# Substitutions in a nanobody against CutA

The surface of CutA considered here is made up of two helices and their neighbouring loops, where alanine and methionine side chains lie among lysines, glutamates and an arginine. The target was this cation tolerance protein from Nitrospirota (the sequence may represent one domain of it), and the binder was a nanobody of 119 residues.

Target sequence: MKKVSTKVLIIMVTTASQKEAVRIGEEMVNAKLAACANVIPKIQSIYRWKGKTVKAREALLILKSTERGYHALEKAIKAMHTYEIPEIMAISVKEGLDQYMKWVRSEMHI

Starting nanobody: QWQLVESGGGLVQAGGSLRLSCTASGFDFSKNPNGWYRQTAGNEREWVAFIGPDGGTVYADSVKGRFTISRDNAKNTVYLQMNSLKPEDTAVYYCATIPREEGDGDLYWGQGTPVTVSS

Here is the predicted structure of the unmutated complex.
Amino acid sequence: MKKVSTKVLIIMVTTASQKEAVRIGEEMVNAKLAACANVIPKIQSIYRWKGKTVKAREALLILKSTERGYHALEKAIKAMHTYEIPEIMAISVKEGLDQYMKWVRSEMHI
Amino acid sequence: QWQLVESGGGLVQAGGSLRLSCTASGFDFSKNPNGWYRQTAGNEREWVAFIGPDGGTVYADSVKGRFTISRDNAKNTVYLQMNSLKPEDTAVYYCATIPREEGDGDLYWGQGTPVTVSS
Repeated sequence: MKKVSTKVLIIMVTTASQKEAVRIGEEMVNAKLAACANVIPKIQSIYRWKGKTVKAREALLILKSTERGYHALEKAIKAMHTYEIPEIMAISVKEGLDQYMKWVRSEMHI
Repeated sequence: QWQLVESGGGLVQAGGSLRLSCTASGFDFSKNPNGWYRQTAGNEREWVAFIGPDGGTVYADSVKGRFTISRDNAKNTVYLQMNSLKPEDTAVYYCATIPREEGDGDLYWGQGTPVTVSS
């Protein structure tokens, strides 16, 4: 039996544009799949694709959610994302302000 | 020029079913994330269901198990099968697309089709 905790996660999602990041962020917060969304409107991405180094201007969406909610969040983002293989990665939060962490858990739909 | 045309809305009794259709013209629907939103009086539009370019589907908790989104690429059409309808499903339903090649990630939608579920 797999234990699924309410441990807070930071989820990093790269999008083609600020508008896409804002749209996905709003949808995830409104659906209570994330408590909060932050958008960094411009990032410079540098990566390898089909043997070539590619440079792109993208945006970064940062979501606060939980381990319990992660798979539902990932599935929703993937269905709404314009990229074929979107960057979606979670980082476990080791420590944080207790009041803020409790607020994140309380805003989640579980 | 391209457009989205919704159809299939109407009045139905609670427990009934409706099938909404959304046909795109002037662009290839199959390469976009496509979905359905709904809006009740006095509220913001809310996401109901989405289908991704690879066919993966996702549903809002309020409709999961009752609604099914599907796509017919040959007809350039997305469907929303709505079963076991409840009065709280009463809303204007909007078909939505997120054009993949535009790069902005803007959401575009049609005129909406009203659905009324009587108790």

All structures were computed, as was every verdict on whether a substitution strengthened, weakened or maintained binding; nothing was measured. Residues are numbered sequentially along each chain, not by an antibody scheme. Each mutant was made from, and compared with, the best design up to that point, called the parent.

## The CDR loops and the binding pose

The first mutant carried G103E, which put an acidic side chain on a glycine in CDR3. The starting nanobody could not be placed reliably on CutA, so Gly103 had no assignable contacts. The mutant scored below the parent. Its placement was also uncertain, leaving no structural explanation, and the glycine was kept.

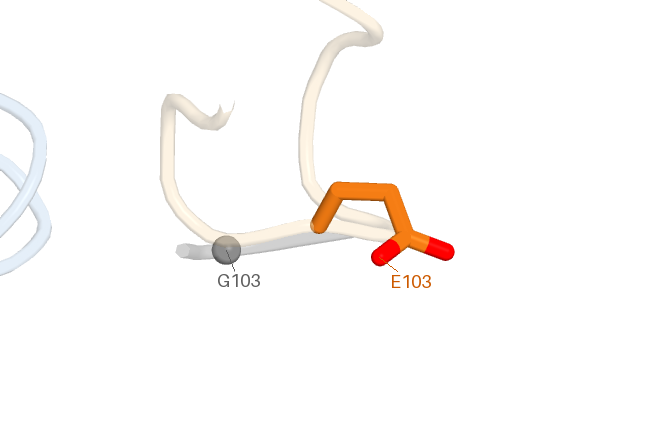
G103E, with the parent laid onto the mutant's pose, the old side chain in gray and the new in orange; target residues, blue in the close-ups, are too distant to appear here. These views use one predicted model apiece and draw its polar contacts as dashes; some don't hold up in repeat predictions, and the text doesn't count them.

In CDR2, F50Y added a hydroxyl to an aromatic ring and V58L lengthened an aliphatic side chain. Neither original residue had known partners on the target. The pair was predicted to be deleterious and was dropped. With no dependable pose, contacts could not show which substitution mattered.

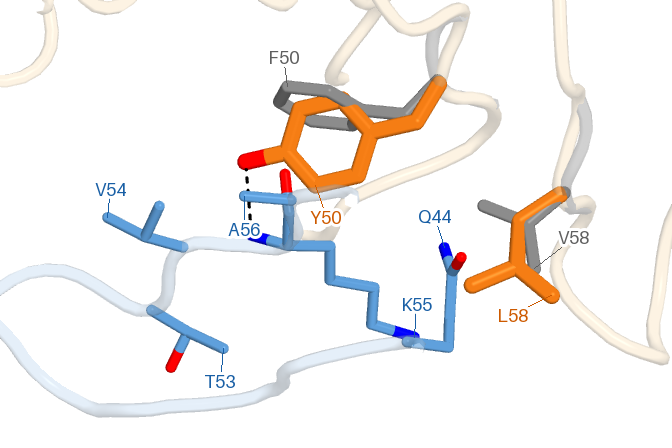
F50Y and V58L, with the parent laid onto the mutant's pose, near target Gln44, Thr53, Val54, Lys55 and Ala56.

P53L replaced a CDR2 proline, likewise without defined contacts. Predicted affinity was higher, and this mutant became the parent. The nanobody now adopted a credible pose, with Leu53 resting against target Glu84. Leucine may have helped by covering the hydrocarbon part of the glutamate, by freeing the loop from proline's backbone constraint, or both.

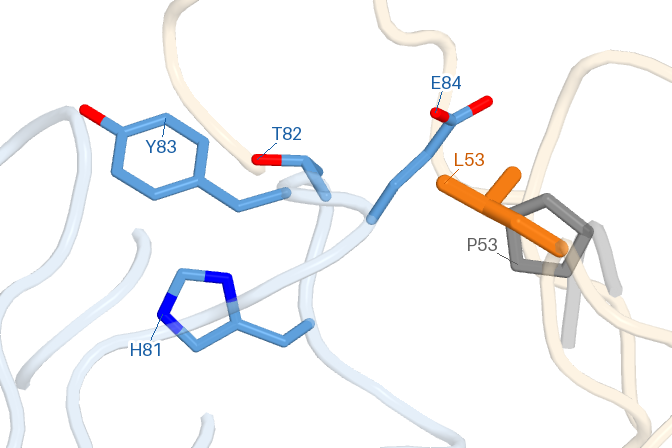
P53L beside target His81, Thr82, Tyr83 and Glu84.

## CDR2 and the helix around target Ala79

T57Q lengthened a polar CDR2 residue that only grazed target Lys75. The substitution was predicted to be neutral, and Thr57 stayed. Gln57 made a backbone hydrogen bond to Lys75, but such a bond does not require a glutamine side chain, and it brought no evident net gain.

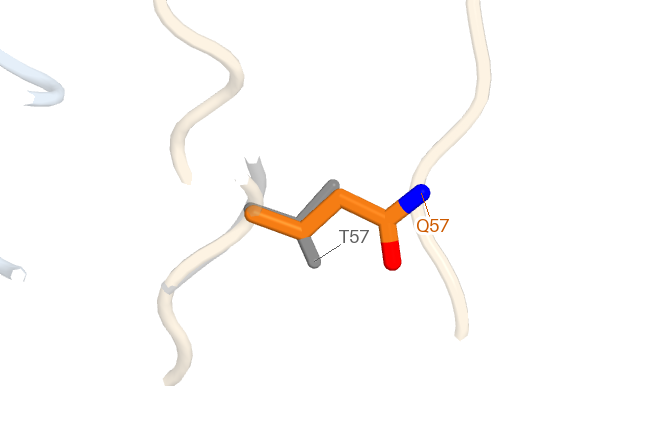
T57Q, with no target residue near enough to be drawn.

Next door, G56Y placed a large ring where glycine had been in faint contact with target Ala79. The modelled interaction got weaker, so the parent was retained. Tyr56 did lie against target Lys75, but that contact may not have repaid the cost of fitting a bulky ring into the loop.

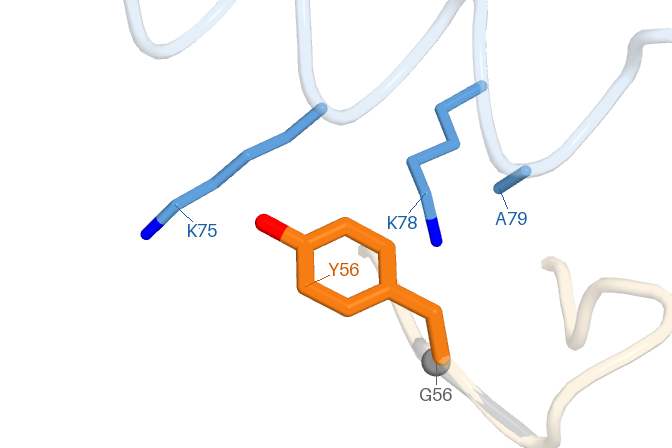
G56Y with target Lys75, Lys78 and Ala79.

G52L and L53R altered adjacent CDR2 positions: Gly52 just reached target Ala79, while Leu53 leaned on Glu84. This mutant scored far below the parent and was discarded. It no longer had a reliable pose. Although arginine could in principle pair with Glu84, leucine at position 52 may have crowded the helix, or the packing of Leu53 may have been missed.

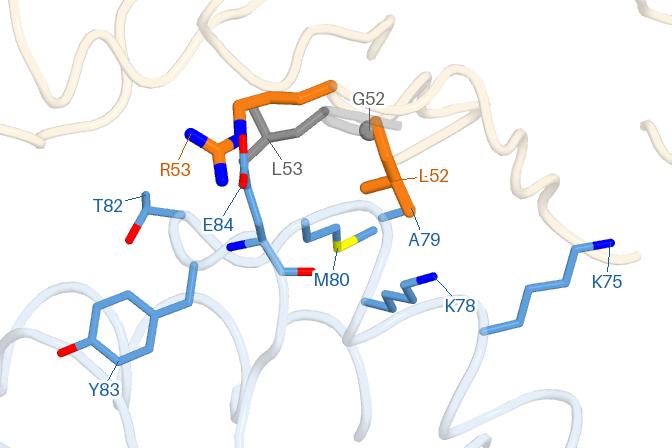
G52L and L53R, laid onto the parent's pose, among target residues including Ala79, Met80 and Glu84.

## CDR3 and the region of target Arg23 and Thr82

I98L exchanged a CDR3 isoleucine, which sat against target Arg23, for its isomer. Predicted affinity fell, and Ile98 was kept. The mutant could not be positioned with confidence. Isoleucine branches closer to the backbone than leucine does, so shape probably mattered here beyond hydrophobicity alone.

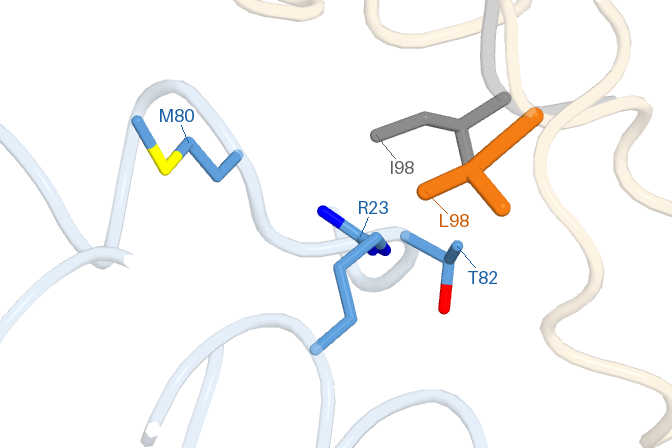
I98L near target Arg23, Met80 and Thr82.

R100P changed a CDR3 arginine that lay against target Thr82, hydrogen-bonded to its backbone and formed a salt bridge with Glu84. The substitution was predicted to be strongly deleterious and was not adopted. No trustworthy pose remained. Proline can supply neither polar interaction, and its ring may also have distorted the loop.

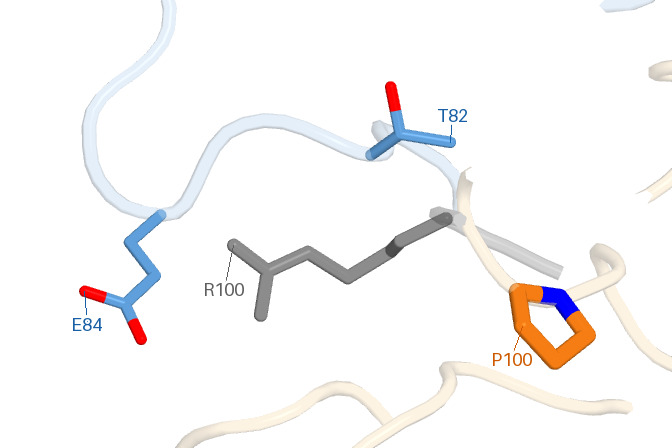
R100P, laid onto the parent's pose, beside target Thr82 and Glu84.

Further along CDR3, D104G removed the side chain of Asp104. That residue had packed against target Lys19, formed a salt bridge with it and made a backbone hydrogen bond to Ser17. The modelled interaction got stronger, and D104G was carried forward. Gly104 made a backbone hydrogen bond to target Arg23, while binder Gly105 lost its own. Binder Gly103 now bonded through its backbone to Ser17, and Leu53 gained contact with target Thr82. Glycine's flexibility plausibly let the loop settle in a way that was worth more than an exposed salt bridge.

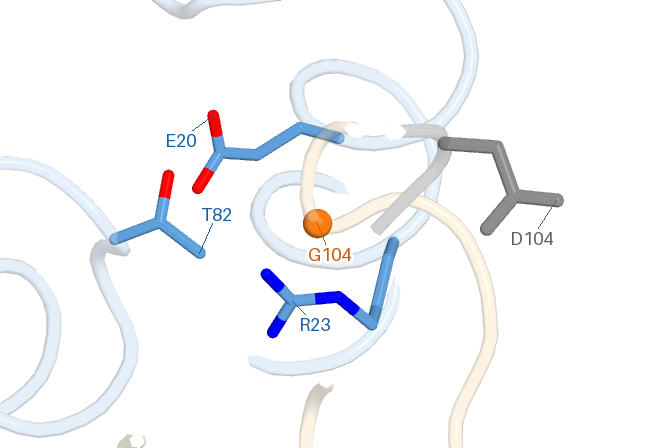
D104G, with the parent laid onto the mutant's pose, near target Glu20, Arg23 and Thr82.

G104N and G105L added side chains to the same stretch. Gly104 had its backbone bond to target Arg23, and Gly105 skimmed Ser17, Lys19, Glu20 and Arg23. Predicted affinity was much lower, so both glycines stayed. Asn104 found no lasting partner. Leu105 met target Ala16 and Ile98 reached target Thr82, but the binder lost the contacts of Leu53 with Thr82, Val58 with Lys75 and Gly103 with Ser17. Losses as far away as CDR2 suggest that the added bulk shifted the whole nanobody.

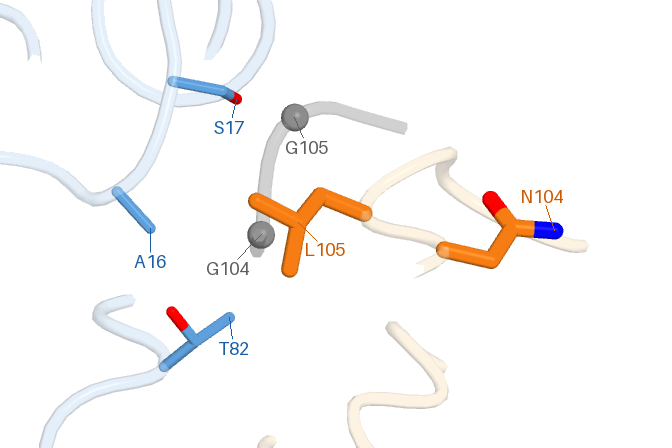
G104N and G105L, with the parent laid onto the mutant's pose, near target Ala16, Ser17 and Thr82.

## Hydrophobic side chains across the interface

L53F and V58M enlarged two CDR2 residues. Leu53 covered target Thr82, Tyr83 and Glu84, and Val58 fitted against Lys75, Ala76 and Ala79. The modelled interaction became much weaker, and the parent stood. Phe53 retained only Glu84, while Met58 touched Ala72, Lys75 and Ala76 but no longer Ala79. The larger side chains apparently matched these surfaces less well, though their effects were not separated.

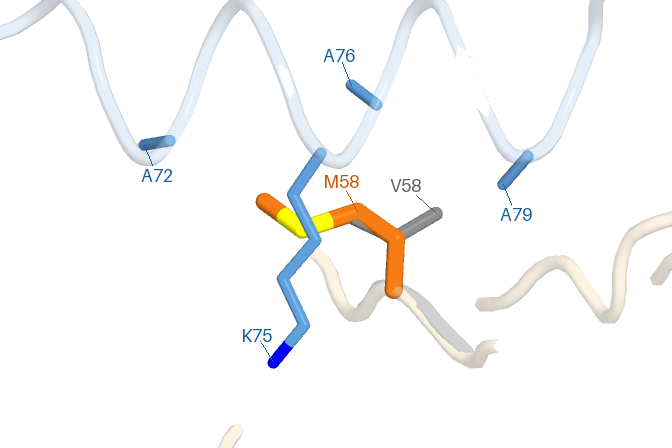
V58M against target Ala72, Lys75, Ala76 and Ala79.

I51A shortened a CDR2 residue at the fringe of target Ala79, and came with I98L at the CDR3 position facing Arg23. The combination scored below the parent and was set aside. Ala51 remained marginal to the interface, and Leu98 contacted both Arg23 and Met80, but binder Pro33 in CDR1 lost its packing against target Met80 and Thr82. Leucine may have gained its contact at that neighbour's expense, consistent with the earlier result for I98L alone.

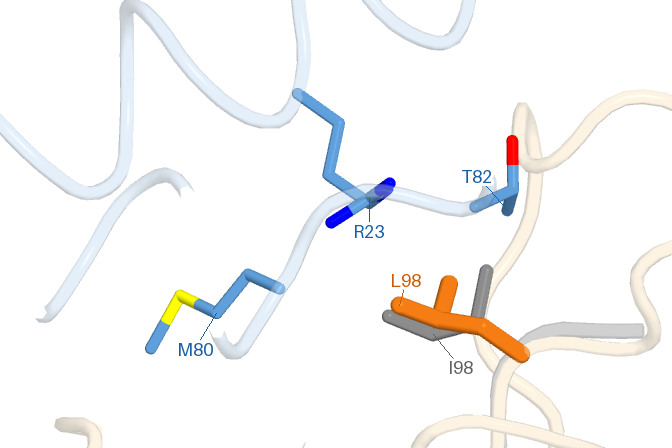
I98L with target Arg23, Met80 and Thr82.

V58L and G105A each added a single carbon, one where Val58 met target Lys75, Ala76 and Ala79, the other where Gly105 brushed Lys19 and its neighbours. Together they were predicted to be highly deleterious, and neither was kept. Leu58 held the same partners as valine, Ala105 pressed against Lys19, and binder Arg100 regained a salt bridge to target Glu84 that the parent by then lacked. These contacts do not explain the result.

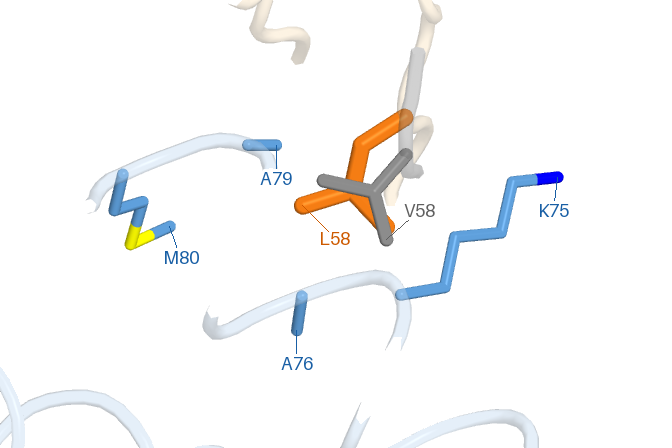
V58L beside target Lys75, Ala76, Ala79 and Met80.

D28T changed a CDR1 residue with no consistent target contact, and L107P changed a CDR3 leucine that scarcely reached target Glu27. The mutant scored above the parent and took its place. Thr28 still had no regular partner, whereas Pro107 lay against target Arg23 and binder Gly105 recovered its backbone hydrogen bond to that arginine. Proline may have steadied the end of the glycine-rich loop, although a contribution from D28T cannot be excluded.

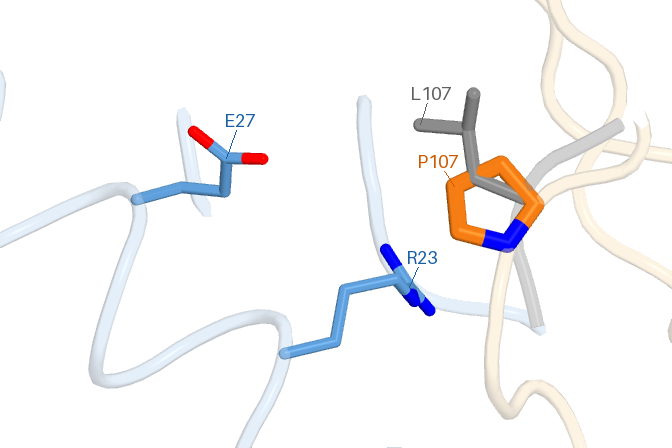
L107P near target Arg23 and Glu27.

L53I and I98L swapped isomers at two sites, with Leu53 on target Thr82, Tyr83 and Glu84, and Ile98 on Arg23. Predicted affinity dropped sharply, and the parent was unchanged. The pose became uncertain. I98L alone had carried a smaller penalty in an earlier parent, which hints that the position of the branch mattered at residue 53 too.

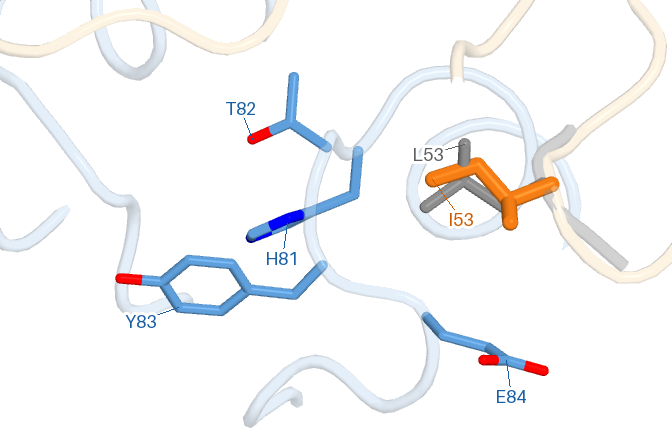
L53I beside target His81, Thr82, Tyr83 and Glu84.

## The target segment from Lys78 to Glu84

D54Q and G56D moved a negative charge along CDR2. Asp54 had formed a salt bridge with target Lys78, and Gly56 was in slight contact with Ala79. The pair was predicted to be beneficial, and both were carried forward. Asp56 took over the salt bridge, while Gln54 hydrogen-bonded to Lys78 and rested on target Glu84. A neutral amide probably suits the vicinity of Glu84 better than an acid does. Unlike the tyrosine tried at position 56, aspartate is also small and complements the lysine. Neither substitution was tested alone.

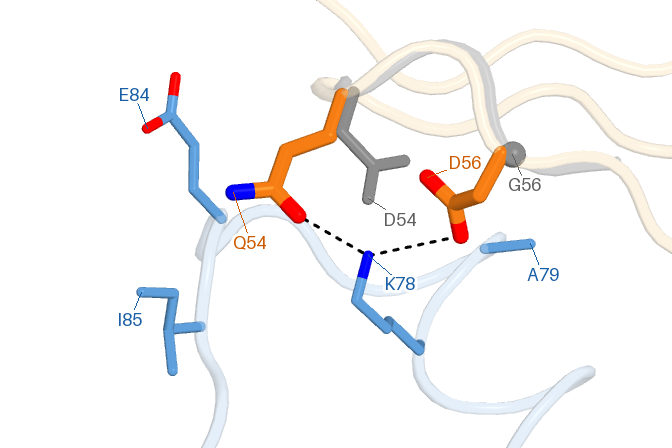
D54Q and G56D with target Lys78, Ala79, Glu84 and Ile85.

G52F put a ring on the CDR2 glycine bordering target Ala79, and R100L replaced the CDR3 arginine that lay along target Thr82 and bonded to its backbone. The mutant scored far below the parent and was rejected. It had no well-defined placement. Crowding at position 52 and loss of the arginine's hydrogen bond are both plausible causes, each in line with an earlier mutant.

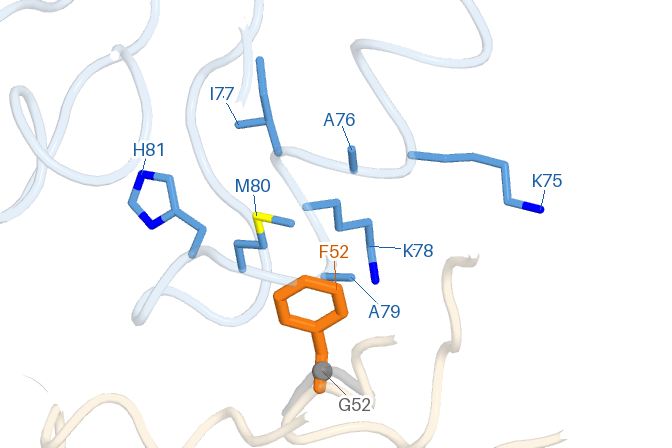
G52F, laid onto the parent's pose, beside target residues Lys75 through His81.

## The whole interface

The best design combined P53L, D104G, D28T, L107P, D54Q and G56D. It scored far above the starting nanobody, and its interface was predicted with confidence.

Final nanobody: QWQLVESGGGLVQAGGSLRLSCTASGFTFSKNPNGWYRQTAGNEREWVAFIGLQGDTVYADSVKGRFTISRDNAKNTVYLQMNSLKPEDTAVYYCATIPREEGGGDPYWGQGTPVTVSS

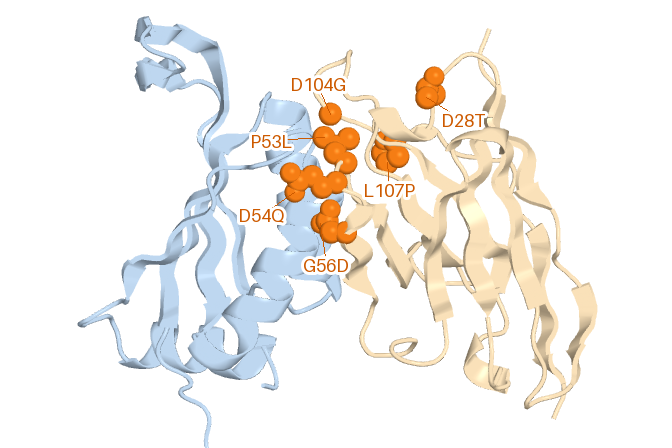
The final complex, with the target in pale blue, the binder in pale orange and side chains that differ from the start as orange spheres.

The predictions favored a binder that covers the hydrophobic patch around target Ala79 and Met80. Binder Pro33, Trp47, Phe50 and Val58 did this, while framework Tyr37 hydrogen-bonded to target Glu27. Of these, Pro33, Tyr37 and Trp47 were never varied, so their roles rest on the modelled structure alone.

In CDR2, the preferred side chains were leucine at 53 against the target loop from Thr82 to Glu84, a compact valine at 58, and a neutral amide at 54 paired with an acid at 56 around target Lys78. In CDR3, the predictions favored arginine at 100 for the backbone of target Thr82, isoleucine at 98 and proline at 107 against target Arg23, and glycines at 103 to 105, whose backbone bonded to target Ser17 and Arg23.

The computed results argued against leucine at 98, proline at 100 and tyrosine at 56. They also disfavored, mostly on the evidence of paired substitutions, bulk at 52, larger residues at 58, replacements for Leu53 and side chains on the CDR3 glycines. On this surface, added contacts often failed to raise predicted affinity, and side-chain shape and room for the backbone to approach appeared to matter more.